Side-chain changes in a minibinder against a Bacteroidota 3'-5' exonuclease

The target was a 3'-5' exonuclease from Bacteroidota, or possibly one domain of it.

Target sequence: MIKQYNETISDEELRKLPVLQFNGRVTLVDTMDKFYRVINDIGRSGLLGFDTETRPSFRKGRRYNVSLLQLANADHAWLFRLNMTGLPPELTRLLADKNIIKAGVAIRDDIKALKSLTHFEPHGFIDLQNIVADHGIKELGLKKLSAIVLGYSISKSQQVSNWEAPILTDHQQLYAATDAWVCRRIYLALNGREGYCNHHP

Starting binder sequence: SAETEREIDRLWDQLEQEMFARMTGAQLREFRAIFQRLAASPESYRTAIQQFLRVLLGFFRNDPEMIALIREILRLMA

Backbone model:
Amino acid sequence: MIKQYNETISDEELRKLPVLQFNGRVTLVDTMDKFYRVINDIGRSGLLGFDTETRPSFRKGRRYNVSLLQLANADHAWLFRLNMTGLPPELTRLLADKNIIKAGVAIRDDIKALKSLTHFEPHGFIDLQNIVADHGIKELGLKKLSAIVLGYSISKSQQVSNWEAPILTDHQQLYAATDAWVCRRIYLALNGREGYCNHHP
Amino acid sequence: SAETEREIDRLWDQLEQEMFARMTGAQLREFRAIFQRLAASPESYRTAIQQFLRVLLGFFRNDPEMIALIREILRLMA
């Protein structure tokens, strides 16, 4: 039995919803020392929320490399500053691991951006946009998906911000962690607890 | 000239830093959308940039440091 949801949500309805924010542990990984301290812990979860961030350009023809990769489980989000560490082999190994689900929204462009840094074969990625139609949903953006599936809005306040800044603000870190974690929450809600969660909580 | 283009690049980097520092997230999203629309126009790259800078002058109309920065870029592009 596939649970059905509303097809759409209006901007007016969306404004009435409470705002969801990640309230777990956020680890900012901006050095190789920090990277090695955390990388082995992340793979223990069989299901991760996934997102990336790139500094927006206000110049025609200027494109920046992806500078942030977010991975989140139920209570911990890791924010990898790719402009400071690159995309190390241990991280590409995780991204290539078919036994670890990485759930995100519109992930094709994110994967392409990551592959421009370091070549790897992506496995275990799930694009929520490919699932939502089975549940009656016609919206594709993360904010509206969160509203329809979870009953919560999320902030877009940091979406267009400098993701290459030497210091990411607490607001940027909370935003990035929330987006990845919400993708995981939506995946769980759409697949129920009996699906991929039996594998590795 | 090459010297002029390097100075435009330097001032443009400064402009972007100031936009990130002075604008809200909503304003940054709005101006990114404006830039993308102008850059998709069939007009030349130079014309699209000049039009975007004129929109920014309107936004920063009460900020003399930003006005001076933007006008200097426009002068060098003339």

Every structure and outcome described here was predicted by a model, and none was measured in an experiment.

The first mutant, R32Y, changed Arg32 in the binder's second helix, which lay against the target's Pro56, Phe58 and Val160. The model expected binding to rise sharply, and this mutant became the reference, the design on which later mutations were made and judged. Tyr32 touched the same residues, so its ring probably suited this nonpolar patch better than a flexible, charged arginine.

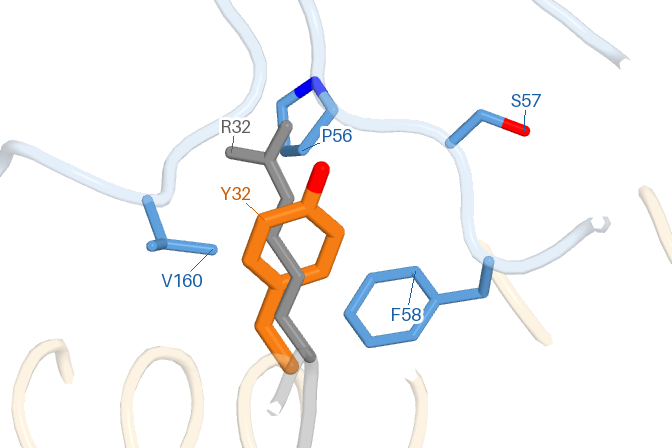
R32Y beside target Pro56, Ser57, Phe58 and Val160, with the old side chain in gray, the new one in orange and target residues in blue. Only one of the repeated predictions is pictured each time, with dashes for its possible hydrogen bonds; the text follows the consensus of the predictions, so the two can differ.

E16L replaced Glu16 in the first helix, which formed a salt bridge with target Arg55, rested on Phe58, and hydrogen-bonded to Tyr64 and the Phe58 backbone. Predicted affinity moved steeply downward. Leu16 kept only the packing against Phe58, suggesting that nonpolar contact could not make up for the lost polar bonds.

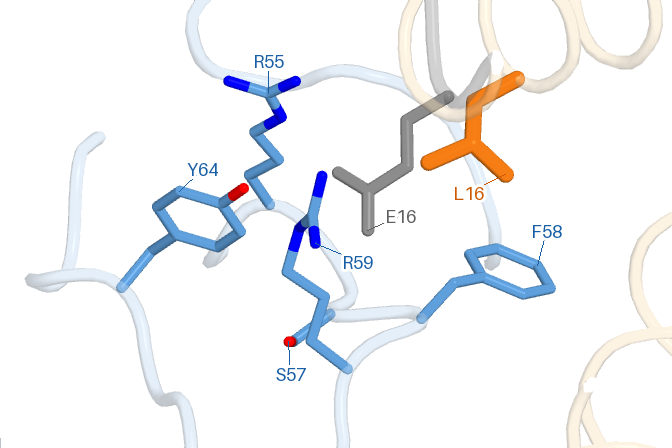
E16L with target Arg55, Ser57, Phe58, Arg59 and Tyr64.

R29Q altered Arg29 in the second helix, which touched target Lys156, Gln159 and Val160 and hydrogen-bonded to the Lys156 backbone. The complex was predicted to form about as readily, and the reference was unchanged. Gln29 preserved the hydrogen bond and the Val160 contact, so a positive charge seemed unnecessary here.

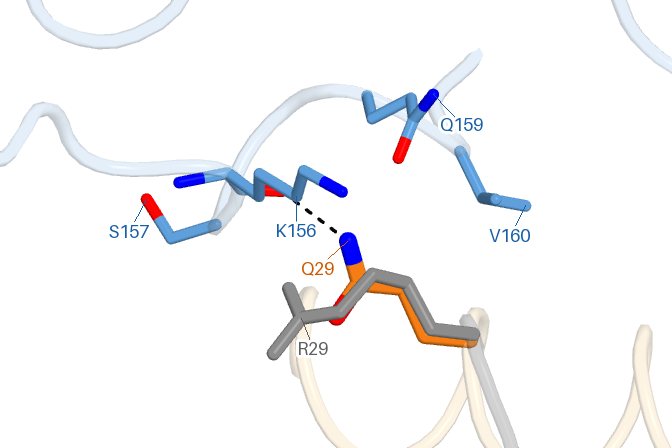
R29Q with target Lys156, Ser157, Gln159 and Val160.

L28A shortened Leu28, a second-helix residue resting on target Val160. With alanine in place, the modelled binder engaged the target far worse than the reference did. Ala28 still reached Val160, but the binder's Phe20 traded its contact with target Arg55 for one with Val160. Leucine's bulk may have supported the surrounding packing.

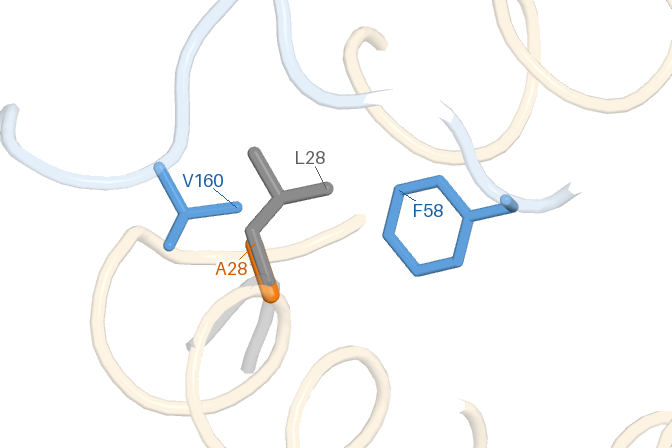
L28A with target Phe58 and Val160.

F20L removed the ring of Phe20 in the first helix, which lay across target Arg55, Pro56, Ser161 and Asn162. Predicted affinity was lost as a result. Leu20 no longer reached Ser161, and farther away the binder's Ala39 let go of target Lys60. A broad ring probably covered this surface better than leucine could.

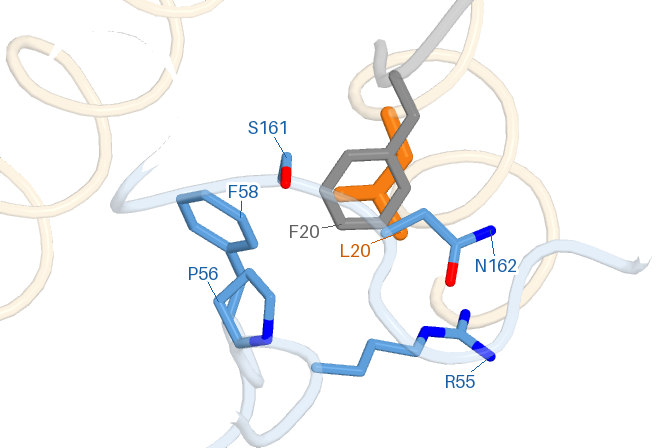
F20L with target Arg55, Pro56, Phe58, Ser161 and Asn162.

R29Y returned to the binder's Arg29 and its contacts with target Lys156, Gln159 and Val160. The model expected binding to hold, and arginine stayed. Tyr29 leaned on Gln159 and Val160 without the bond to Lys156, so even that bond appeared dispensable, although a new one between binder Tyr45 and the target's Lys60 backbone may have compensated.

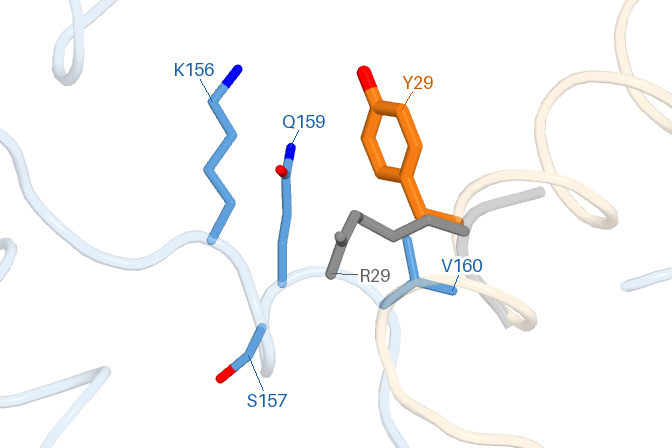
R29Y with target Lys156, Ser157, Gln159 and Val160.

D13E lengthened Asp13 in the first helix, which formed salt bridges with target Arg59 and Arg62. Computed affinity moved upward, and D13E joined R32Y in the reference. Glu13 paired with target Arg55 instead, while binder Phe20 picked up a contact with target Phe58. Since the charge was unchanged, the benefit likely came from the longer reach.

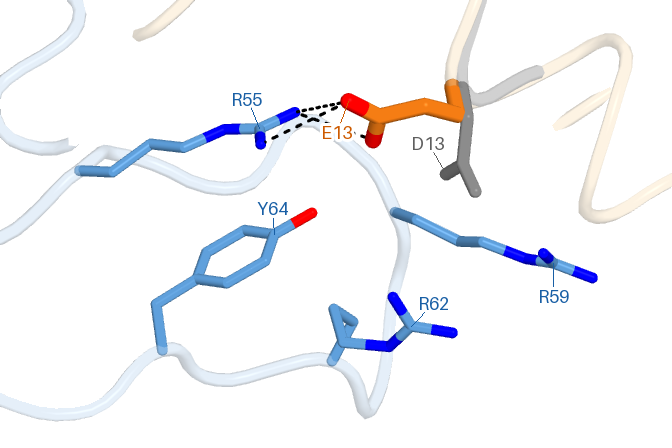
D13E with target Arg55, Arg59, Arg62 and Tyr64.

F31A trimmed Phe31 in the second helix, which only grazed target Phe58. The complex was expected to form about as readily as before, and the mutation was not kept. Ala31 was just as peripheral, suggesting that the ring added little to the interface.

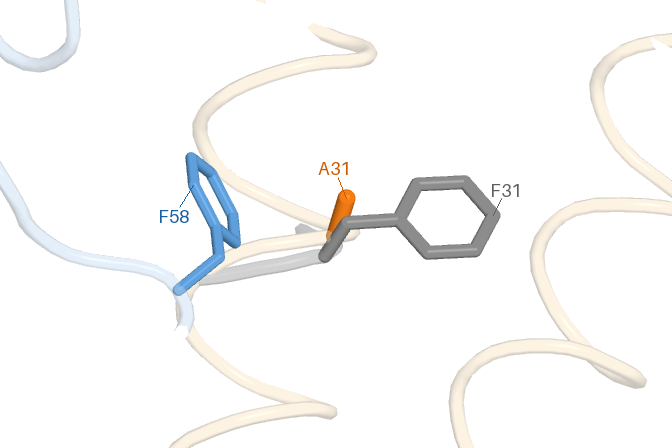
F31A with target Phe58.

L28V put a shorter, branched side chain in place of the binder's Leu28, next to target Val160. The mutant was predicted to engage the target far worse than the reference. Val28 still touched Val160, but binder Phe20 and Phe35 lost contact with target Phe58 and Lys60, respectively. As with alanine, a smaller residue may have unsettled the packing, and valine is also a poorer helix former.

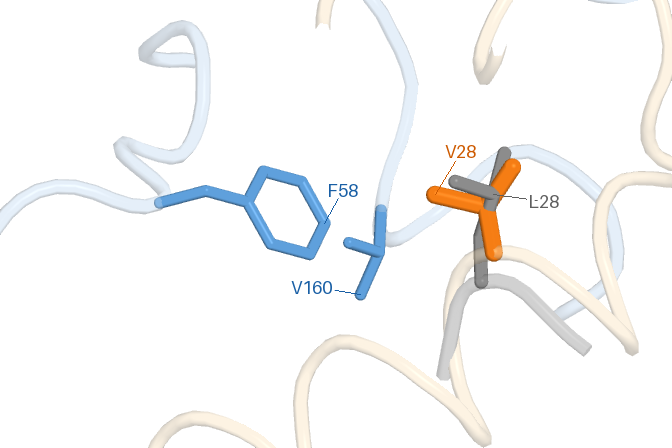
L28V with target Phe58 and Val160.

L28F placed a larger side chain at that same contact with target Val160. The result was a large loss of predicted affinity. The model could not place this binder reliably, leaving no contacts to interpret. Taken with alanine and valine, this suggested that the position needed leucine's particular size and shape.

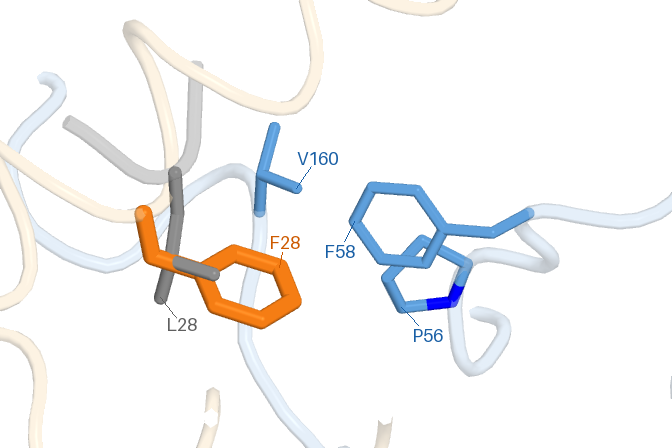
L28F with target Pro56, Phe58 and Val160.

Y32I exchanged the binder's Tyr32, which covered target Pro56, Phe58 and Val160, for isoleucine. The model expected binding to fall sharply. It found no trustworthy bound arrangement, but with both arginine and isoleucine well behind tyrosine, the patch seemed to prefer a flat ring, and nonpolar character alone was apparently not enough.

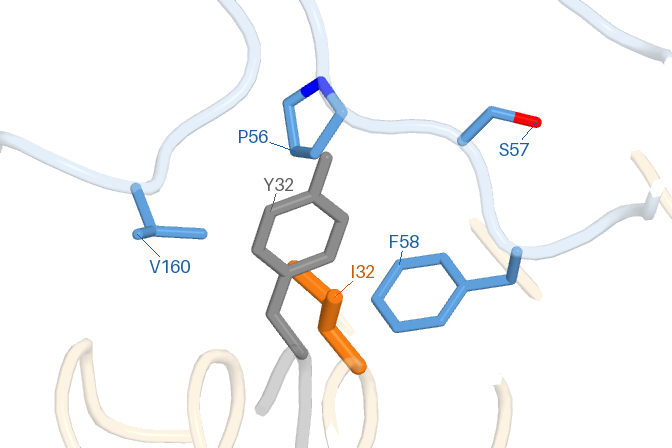
Y32I with target Pro56, Ser57, Phe58 and Val160.

I49N changed Ile49 in the third helix, which made only glancing contact with target Lys60. Predicted affinity moved strongly upward, and I49N entered the reference alongside R32Y and D13E. Asn49 settled against target Arg59 and Lys60 and hydrogen-bonded to the Lys60 backbone. The backbones of Ser41 and Glu43, in a binder loop, also gained hydrogen bonds to Lys60. The amide probably gave the target's backbone a partner that isoleucine could not, helping the two loops fit together.

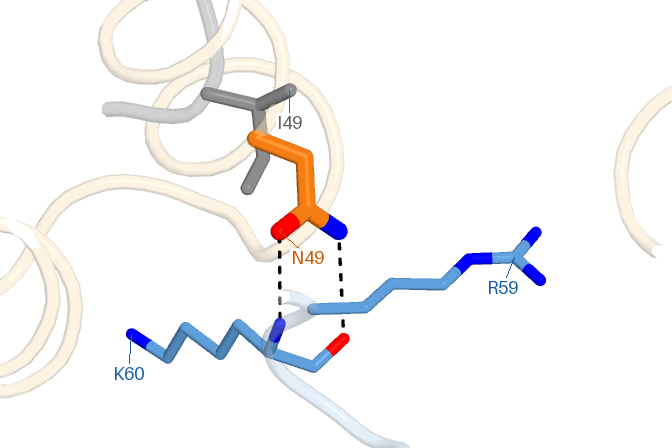
I49N with target Arg59 and Lys60.

Q17K added a positive charge at Gln17 in the first helix, which lightly brushed target Arg55 and Asn162. The modelled complex formed about as readily, so the reference stood. Lys17 made no lasting contact with the target, which may explain why its charge was tolerated.

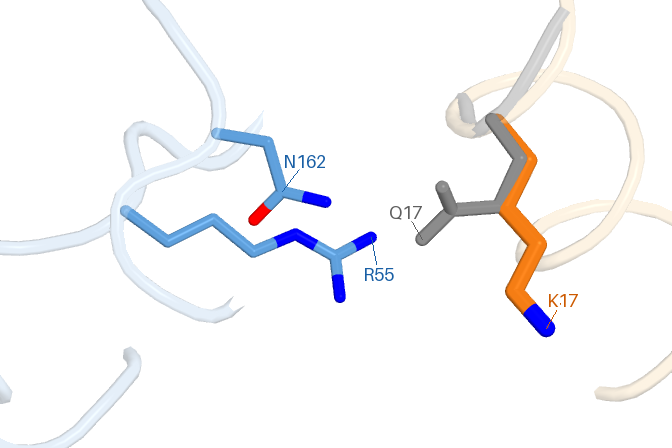
Q17K with target Arg55 and Asn162.

F31A was tried again on the updated reference, where binder Phe31 still only skimmed target Phe58. The target was predicted to be engaged about as well as before, and phenylalanine was retained. Ala31 remained at the fringe, again implying a minor role for this side chain in binding.

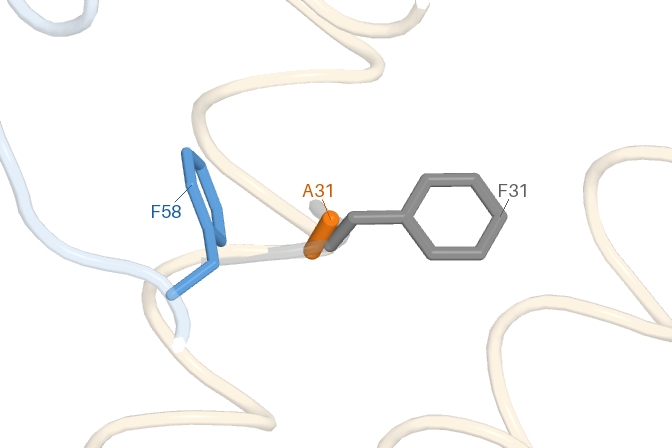
F31A with target Phe58.

F35E put an acid in place of Phe35 in the second helix, which lay along target Ser57, Phe58, Arg59 and Lys60. Computed affinity was neither clearly gained nor lost, and the mutation was not carried forward. Glu35 kept the Phe58 contact and hydrogen-bonded to the Lys60 backbone, while binder Leu28 and Ala48 gained contacts with target Phe58 and Lys60, respectively. These additions may have offset the missing ring.

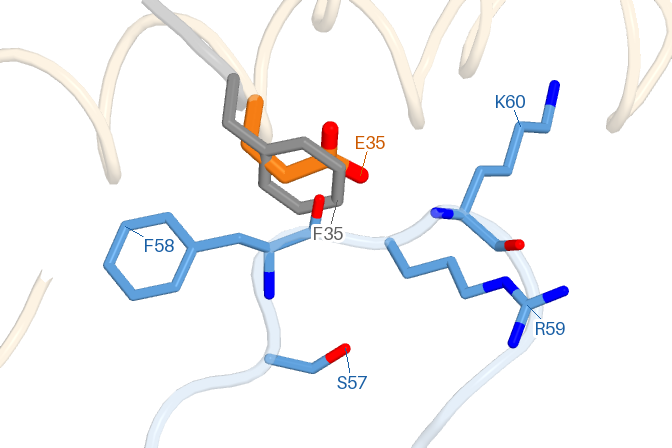
F35E with target Ser57, Phe58, Arg59 and Lys60.

E16K reversed the charge of binder Glu16, the partner of target Arg55, Phe58 and Tyr64. The model expected binding to fall. Lys16 still touched Phe58 and bonded to Tyr64, but it lost the salt bridge and the backbone hydrogen bond and brought a positive charge close to Arg55. Together with E16L, this pointed to a need for an acidic group here.

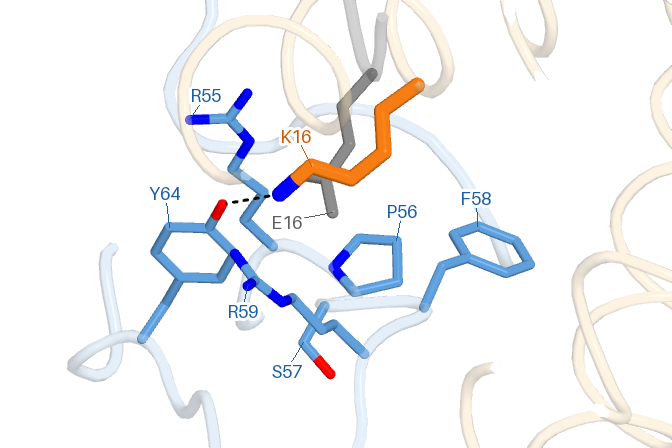
E16K with target Arg55, Pro56, Ser57, Phe58, Arg59 and Tyr64.

The best design overall was D13E+R32Y+I49N. It was predicted to bind far better than the starting binder, and its interface was modelled with confidence.

Final binder sequence: SAETEREIDRLWEQLEQEMFARMTGAQLREFYAIFQRLAASPESYRTANQQFLRVLLGFFRNDPEMIALIREILRLMA

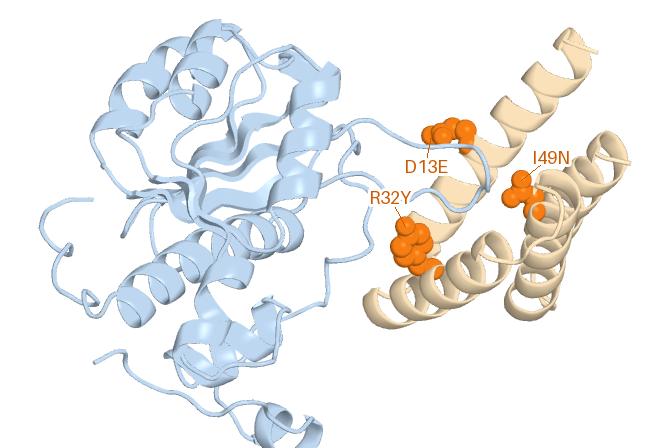
The whole final complex, with the target in pale blue, the binder in pale orange and the side chains changed by D13E+R32Y+I49N as orange spheres.

The predictions favored a binder that gripped the target's loops from Arg55 to Tyr64 and from Lys156 to Asn162. On the binder's first helix, that meant acids facing the target's arginines, especially Glu13 and Glu16 at Arg55. Against the nonpolar patch of target Pro56, Phe58 and Val160, the model preferred aromatic rings at binder positions 20 and 32 and leucine at 28. At position 49, it preferred a small polar asparagine able to bond to the target's Lys60 backbone.

Binder positions 17, 29, 31 and 35 tolerated the replacements tried. The changes to avoid, by these predictions, were removing or reversing the charge at 16, replacing the rings at 20 or 32 with aliphatic side chains, and making Leu28 either smaller or larger.